# Nanobody substitutions against ribonuclease VapC

The target is ribonuclease VapC from Pseudomonadota.

Target sequence: MNWLLDSNILIDYLNGIGPAADVIGKAEATSISRVTWIEVLVGAESPEQTKSLSAWLARFTIIEIDAAIAERAIELRRSRRLRLPDLLIWASAQVHGLILVSRNTRDFPADQPGIHVPYRIRRS

Starting nanobody, numbered sequentially along the chain: DVQLVESGGGLVQAGGSLRVSCAASGRTFDLIAMGWFRQAPGKEREFVAAIFFFNGNTYYADSVKGRFTISRDSAKNTVYLQMNSLKPEDTAVYYCAAEEIPNPGYYYDESAYDYWGQGTQVTVSS

The two are predicted to dock like this:
């Protein structure tokens, strides 16, 4: 399985959103961006929780931001109005030939090649 | 290992209020959620409420929404269930449950929870 999980999938799981649990359960050998790693860990309550979440995140292959990803993010910026974290996540998926898995259809349109939308949440 | 100890159960008149507590001890840093289930005599154990630790999201069974409130004191690793407007139908043993950061599951399913307390009796008299 060649998935890269967007940050909102992991955060949804940690917040009790059941469909996110299903996605993570399917994705035994899955990647995340270093950006996602940061976004999850900044939400930790304590150094102990940071350590626990970091150990959990080690189940994923973590893709570092290198020059190729940075250059692709610059190209994406020219055609997309995305925040820098989203540009880096999408670029990471593109450079590594991975399917970007996200529920954020506003920023990651489902009609683009290489995007998978596994579930939607009602507005809360 | 995590141990869960419930307290605060008792007898209360219909329309009254009661607060139950669940203190977690041991290896608590891996916990992502705690919740309450209840079992009335002759019935299956059912979901009551849950709180997720990452952002404080709470979830409730429809039968208790608006009457029960779950909350957490993270410094004490303790969750509370404030039960207002109690009805005789709320009479049950209330069990505390906790979920680690591991395999995913749905918050309303018993199978999502790794640790369980011994239960505390809540009796609502008419």
């Amino acid at each position: 399985m060649n998935w890269l999980l967007d940050s909102n999938i992991l955060i949804d799981y940690l917040n009790g959103i059941g469909p996110a649990a299903d996605v993570i359960g399917k994705a035994e050998a899955t990647s995340i961006s270093r950006v996602t790693w940061i976004e999850v860990l900044v939400g930790a309550e304590s150094p102990e929780q940071t350590k626990s979440l970091s150990a959990w995140l080690a189940r994923f292959t973590i893709i570092e931001i290198d020059a190729a990803i940075a250059e692709r993010a610059i190209e994406l910026r020219r055609s997309r109005r995305l925040r820098l974290p989203d540009l880096l996540i999408w670029a990471s998926a593109q450079v590594h030939g991975l399917i970007l898995v996200s529920r954020n259809t506003r920023d990651f349109p489902a009609d683009q090649p290489g995007i998978h939308v596994p579930y939607r949440i009602r507005r809360s | 290992d995590v141990q869960l100890v419930e307290s605060g159960g008792g007898l209360v008149q219909a329309g009254g209020s009661l607060r139950v507590s669940c203190a977690a001890s041991g290896r608590t840093f891996d916990l992502i959620a705690m919740g309450w289930f209840r079992q009335a005599p002759g019935k299956e154990r059912e979901f009551v409420a849950a709180i997720f630790f990452f952002n404080g999201n709470t979830y409730y069974a429809d039968s208790v929404k608006g009457r029960f409130t779950i909350s957490r004191d993270s410094a004490k690793n303790t969750v509370y269930l404030q039960m207002n407007s109690l009805k005789p139908e709320d009479t049950a043993v209330y069990y505390c449950a906790a979920e680690e950061i591991p395999n995913p599951g749905y918050y309303y399913d018993e199978s999502a929870y790794d640790y369980w307390g011994q239960g505390t009796q809540v009796t609502v008299s008419s």

All structures and outcomes here were predicted computationally, and none has been tested by experiment.

## 1. F52R

The starting nanobody served as the template, the design each variant was built from and compared with. Its F52, in CDR2, lay against the target's N15 and G16.

With arginine there, the modelled interface deteriorated sharply, and the nanobody had no reliable placement. A flat ring can rest on the exposed backbone around a glycine, and a flexible, charged side chain was probably a poor substitute.

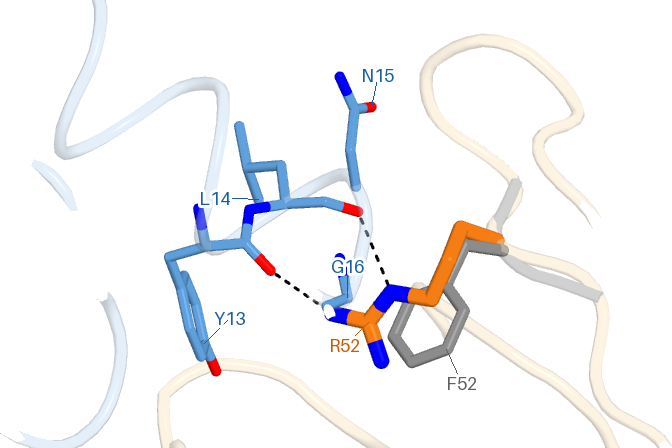
F52R near target Y13, L14, N15 and G16, with the old side chain in gray, the new one in orange and target residues in blue. These views use one predicted model apiece and draw its polar contacts as dashes; only those that persist from model to model count as bonds in the text.

## 2. F52L + E100S

This variant put leucine in place of the ring covering target N15 and G16, and changed E100, a CDR3 residue with no consistent target contact.

It came out far behind in the prediction, with no trustworthy binding position. Hydrophobicity alone may not be enough at position 52, although E100S could also have contributed.

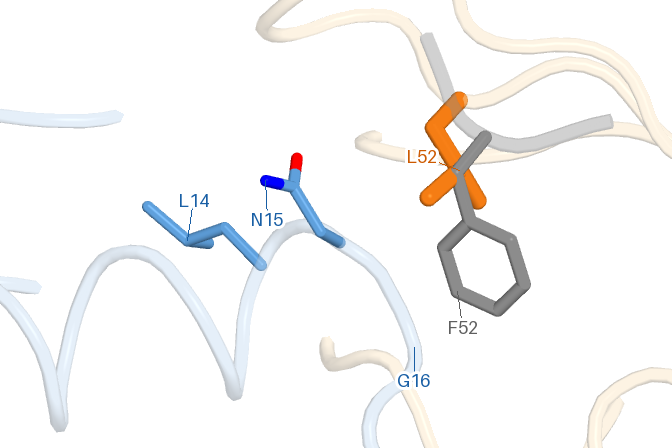
F52L beside target L14, N15 and G16.

## 3. P104W + Y106S

Both substitutions were in CDR3. P104 touched the target's Y13 and A21, while Y106 rested on G18 and D22 and hydrogen-bonded to D22.

The pair was predicted to be harmful and left the docking uncertain. Serine was probably too short to do the tyrosine's job, and tryptophan may have been too bulky for the proline's place.

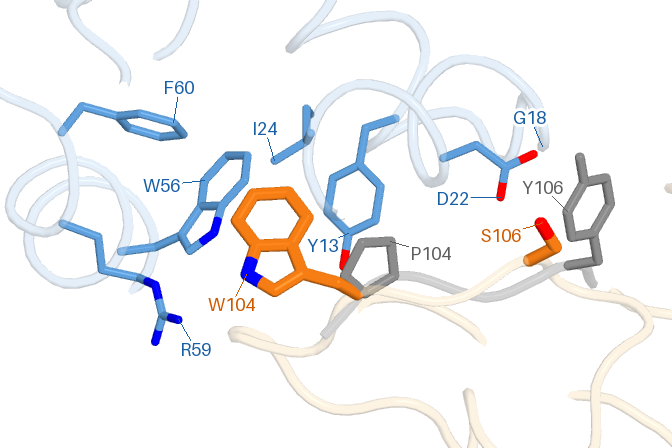
P104W + Y106S with target Y13, G18, D22, I24, W56, R59 and F60.

## 4. F53H + Y106L

The nanobody's F53, in CDR2, only grazed target E45 and Q49. Y106 supplied the ring against G18 and the hydrogen bond to D22.

The variant fell behind in the prediction and had no well-defined pose. Leucine cannot form that hydrogen bond, which makes it the likelier cause, but the histidine was not tested alone.

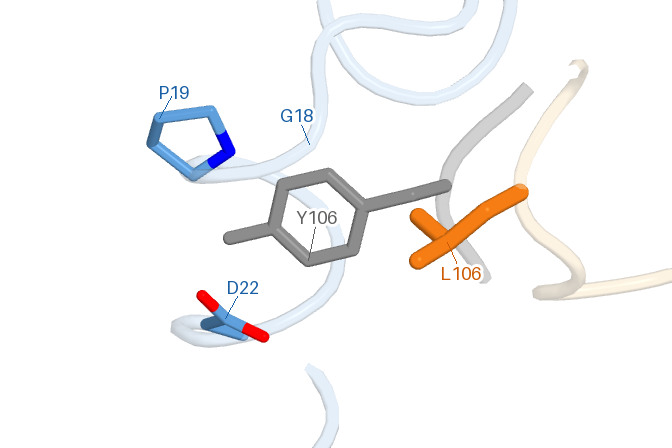
Y106L near target G18, P19 and D22.

## 5. F52L + Y59I

Here two CDR2 aromatics became aliphatic. F52 covered target N15 and G16, and Y59 touched G16 while hydrogen-bonding to the N15 backbone.

The modelled interface deteriorated badly, leaving no dependable arrangement to inspect. Removing both rings and the tyrosine hydroxyl probably left little to hold this stretch of the target.

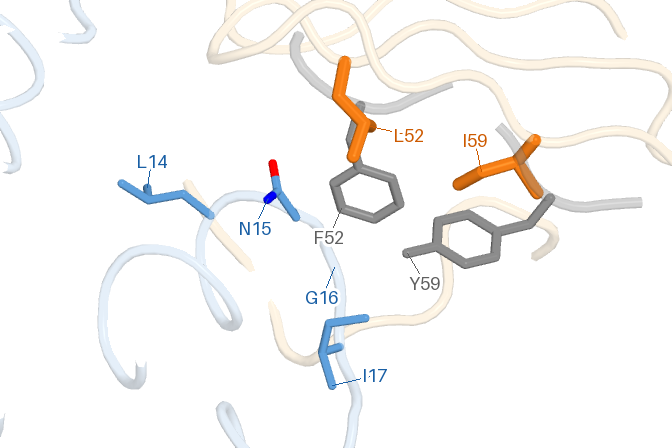
F52L + Y59I alongside target L14, N15, G16 and I17.

## 6. Y59N + P104L

The nanobody's Y59 bonded to the backbone of target N15 and touched G16, while P104 sat against Y13 and A21.

These substitutions were predicted to be harmful, and the placement was again doubtful. Asparagine can donate a hydrogen bond but may have lacked the reach, and leucine may have crowded position 104.

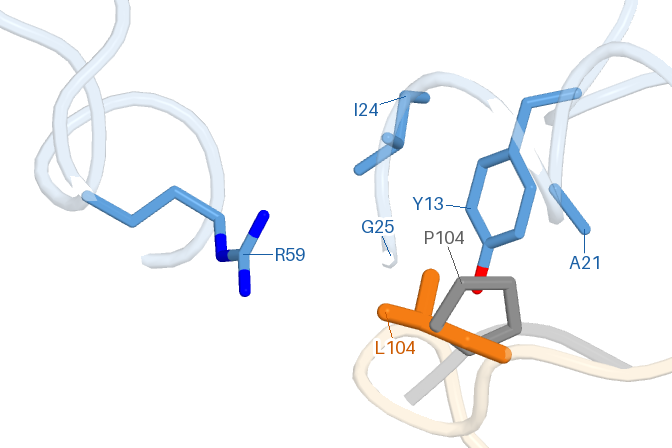
P104L with target Y13, A21, I24, G25 and R59.

## 7. Y106F

This substitution removed only the hydroxyl from the CDR3 tyrosine that lay on target G18 and hydrogen-bonded to D22.

Small as it was, it came out far behind in the prediction, with no credible pose. Since the ring remained, the result points to the hydroxyl as important, most likely as a donor to the D22 carboxylate.

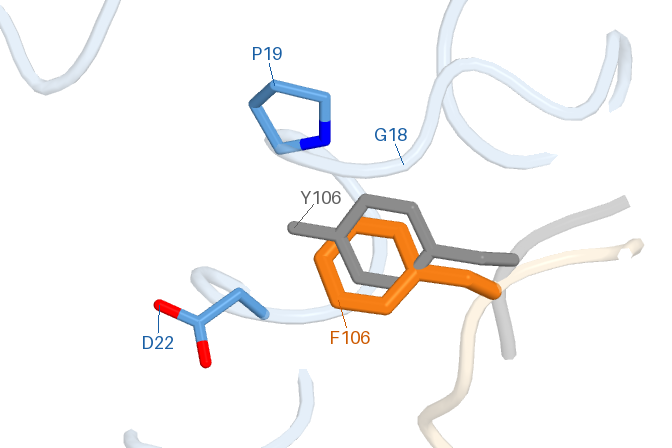
Y106F next to target G18, P19 and D22.

## 8. F54Y

This substitution added a hydroxyl to the CDR2 phenylalanine nestled among target I11, L14, G43 and L53, all helical residues.

The modelled interface improved. Y54 kept those contacts and gained a hydrogen bond to the backbone of target V40. The pocket was mostly nonpolar but offered a polar backbone group, which tyrosine apparently satisfied without giving up packing. This variant became the template.

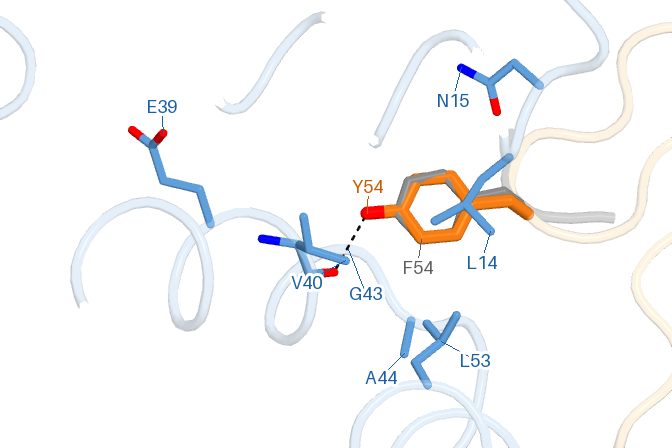
F54Y among target L14, N15, E39, V40, G43, A44 and L53.

## 9. I101L + P104G

In CDR3, I101 leaned on the target's L53 and W56, and P104 on Y13 and A21.

The variant came out ahead in the prediction and became the template. L101 contacted Y13 and W56, G104 only brushed Y13 and A21, and the backbone of the nanobody's P102 gained a hydrogen bond to Y13. The nanobody's Y59 lost its packing on G16.

Glycine's small size and flexibility may have let the loop settle around Y13. That would fit the earlier results with bulky residues at 104, though leucine's differently branched shape at 101 could be equally responsible.

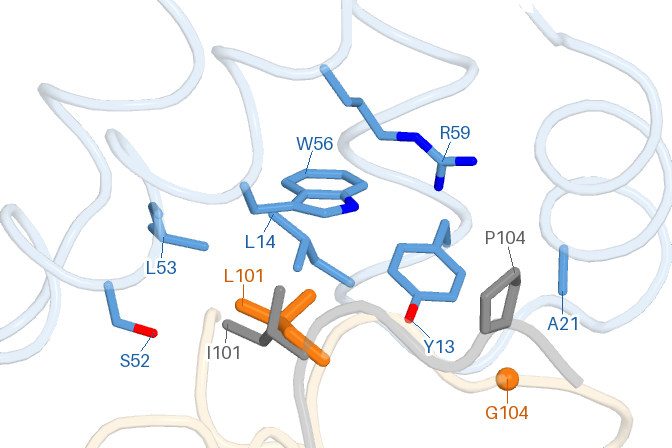
I101L + P104G with target Y13, L14, A21, S52, L53, W56 and R59.

## 10. I32N + Y54F + N55G

I32, in CDR1, touched target Y13. In CDR2, Y54 filled its pocket and bonded to the V40 backbone, and N55 hydrogen-bonded to N15.

The combination was predicted to be very harmful. N32 found a hydrogen bond to the L14 backbone, but F54 lost the bond to V40 and G55 merely skimmed N15 and E45. The salt bridge from framework residue R72 to target E45 also disappeared. The new bond evidently did not offset these losses.

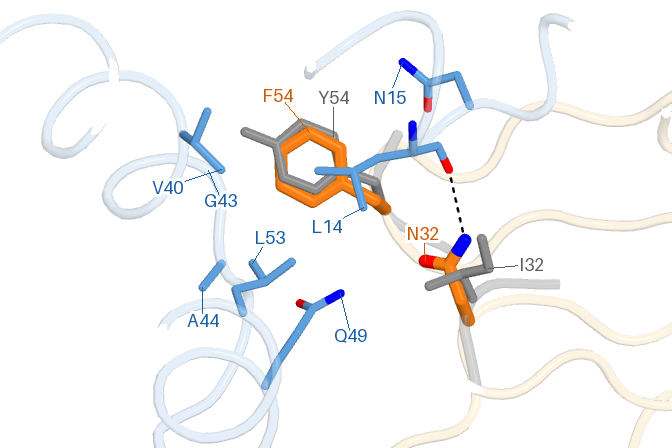
Y54F and I32N with target L14, N15, V40, G43, A44, Q49 and L53.

## 11. F53H + L101G + Y106F

The nanobody's F53 lay at the fringe, near target E45 and Q49. L101 contacted Y13 and W56, and Y106 covered G18, P19 and D22, hydrogen-bonding to the last.

The modelled interface deteriorated severely, and no reliable pose emerged. Y106F had already been damaging alone, and stripping the side chain from position 101 probably removed useful packing as well.

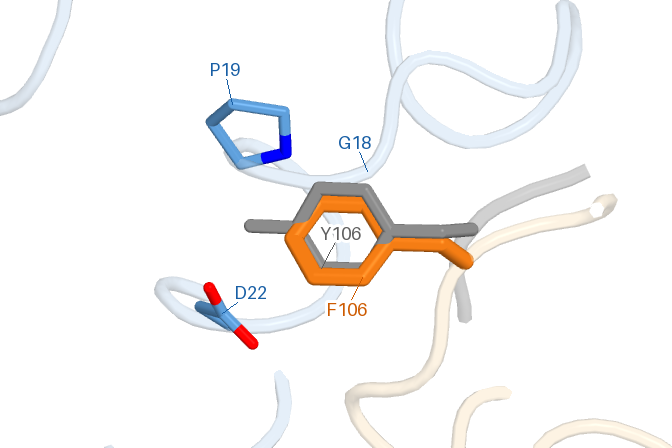
Y106F by target G18, P19 and D22.

## 12. Y54R + L101M + Y107D

Y54 occupied the pocket formed by target I11, L14, V40, G43 and L53. In CDR3, L101 met Y13 and W56, while Y107 had only a glancing contact with G16.

The variant finished far behind in the prediction, without a convincing placement. Burying arginine's charge in a largely nonpolar pocket is the most plausible problem, although the other substitutions cannot be cleared.

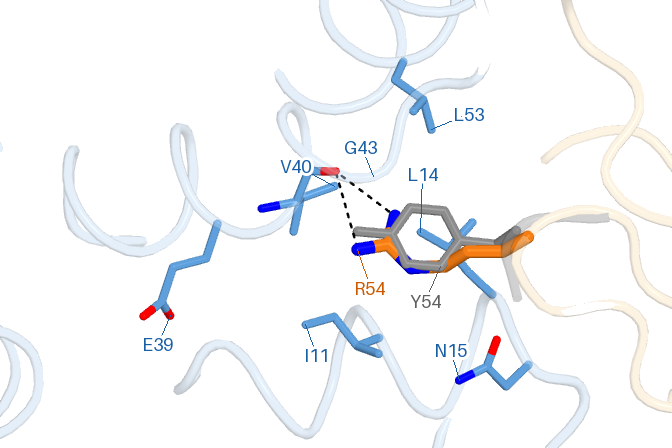
Y54R with target I11, L14, N15, E39, V40, G43 and L53.

## 13. F53Y + P102E + S111N

The nanobody's F53 grazed target E45 and Q49, P102 bonded to Y13 through its backbone, and S111, also in CDR3, had no lasting contact.

Together these were predicted to be helpful, and the variant became the template. E102 formed a salt bridge with target R59, while Y53 stayed marginal and N111 made no stable contact. The nanobody's L101 traded packing on Y13 for a backbone hydrogen bond to it, and gained contact with target S52. I32 reached L14, and N103 lost a backbone bond to Y13.

The new charge pair is the most obvious explanation, but P102E was not tested alone, and removing the proline may also have relaxed the loop.

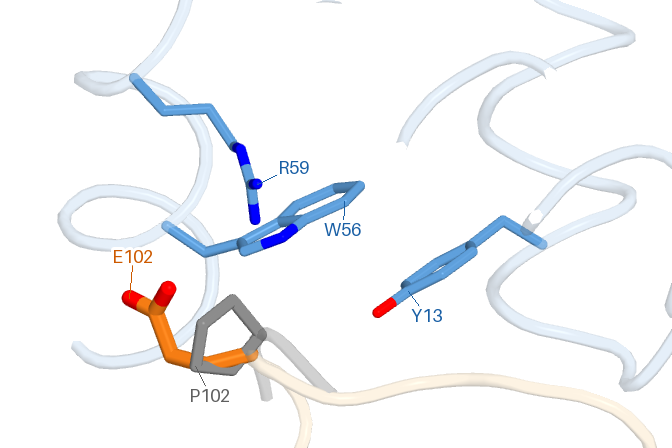
P102E near target Y13, W56 and R59.

## 14. F29N + F52V + E102I

F29, in CDR1, rested on target E48 and bonded through its backbone to target S52. The nanobody's F52 covered N15 and G16, and E102 paired with target R59.

The modelled interface deteriorated greatly. N29 kept the backbone bond but lost E48, V52 reached only N15, and I102 had a backbone bond to Y13 in place of the salt bridge. Y107 gained a backbone-to-backbone bond with G16, while Y106 lost its packing on D22. Losing both rings and the charge probably outweighed the new bonds.

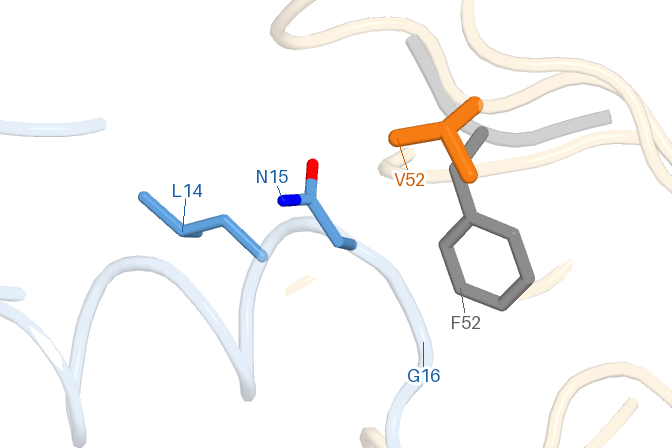
F52V beside target L14, N15 and G16.

## 15. I32Y + Y53D + Y106F

I32 touched target Y13 and L14, the nanobody's Y53 skimmed E45 and Q49, and Y106 lay across G18, P19 and D22 with its hydrogen bond to D22.

This set was predicted to be strongly harmful. The nanobody shifted, none of the new residues held a consistent contact, and R72 lost its salt bridge to E45. Besides the missing hydroxyl at 106, crowding at 32 or repulsion between D53 and target E45 may have played a part.

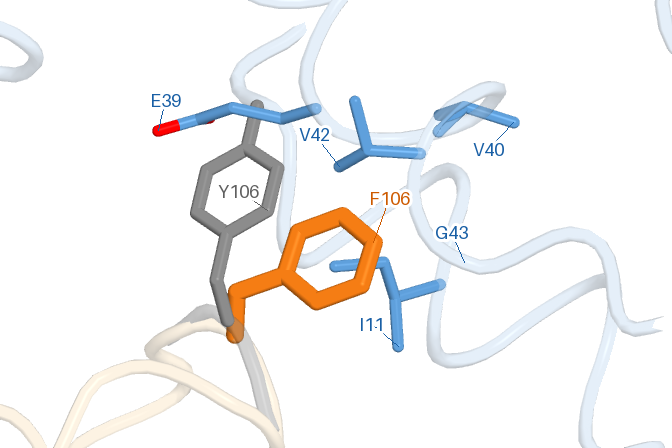
Y106F with target I11, E39, V40, V42 and G43, the old nanobody superimposed on the new pose.

## 16. N57H + L101M + E102Y

N57, in CDR2, by now made only faint contact with target N15. L101 packed against target S52, L53 and W56, with a backbone bond to Y13, and E102 paired with target R59.

The variant came out behind in the prediction. H57 packed against and hydrogen-bonded to N15, M101 kept the leucine's contacts, and Y102 lay on W56. Y107 also gained packing and a backbone bond with G16. However, the salt bridge was gone, as were the hydrogen bonds from D30 to target S52 and from N55 to N15, and the contact of I32 with Y13. The added contacts apparently did not repay those losses.

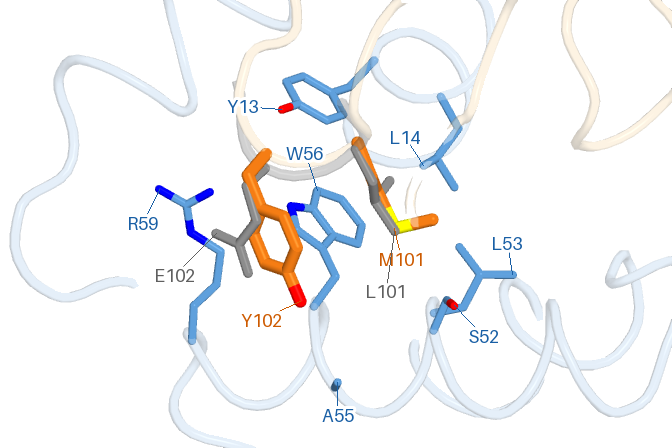
L101M + E102Y with target Y13, L14, S52, L53, A55, W56 and R59.

## The best design and what the target wants

Variant 13 was the best overall, carrying F53Y + F54Y + I101L + P102E + P104G + S111N. It came out far ahead of the starting nanobody in the prediction, with a confidently modelled interface.

Final sequence: DVQLVESGGGLVQAGGSLRVSCAASGRTFDLIAMGWFRQAPGKEREFVAAIFYYNGNTYYADSVKGRFTISRDSAKNTVYLQMNSLKPEDTAVYYCAAEELENGGYYYDENAYDYWGQGTQVTVSS

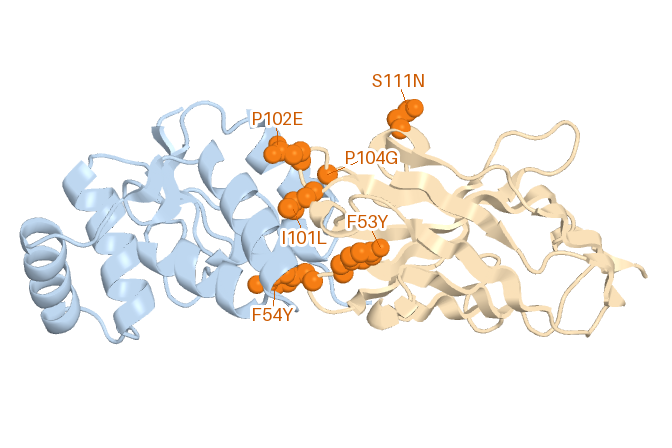
The final complex, with the target in pale blue, the nanobody in pale orange and side chains that differ from the start as orange spheres.

The predictions favored tyrosine at nanobody positions 54 and 106, where single substitutions showed the value of the hydroxyl. Y54 filled the nonpolar pocket and bonded to the target's V40 backbone, and Y106 covered G18 and P19 while bonding to D22. They also favored keeping the nanobody's F52 over target N15 and G16, with N55 and Y59 hydrogen-bonding to N15.

In CDR3, the evidence came from combined substitutions. It favored leucine at 101 against target L53 and W56, glutamate at 102 opposite target R59, and glycine at 104, with the loop backbone bonding to Y13. Further support came from the nanobody's F29 and D30 at target E48 and S52, its I32 on Y13 and L14, and its R72 paired with E45. Positions 53 and 111 showed no clear role.

The predictions argued against removing either key tyrosine hydroxyl or replacing the ring at 52. Less firmly, they also argued against a charge at 54, bulk at 104 and loss of the acid at 102.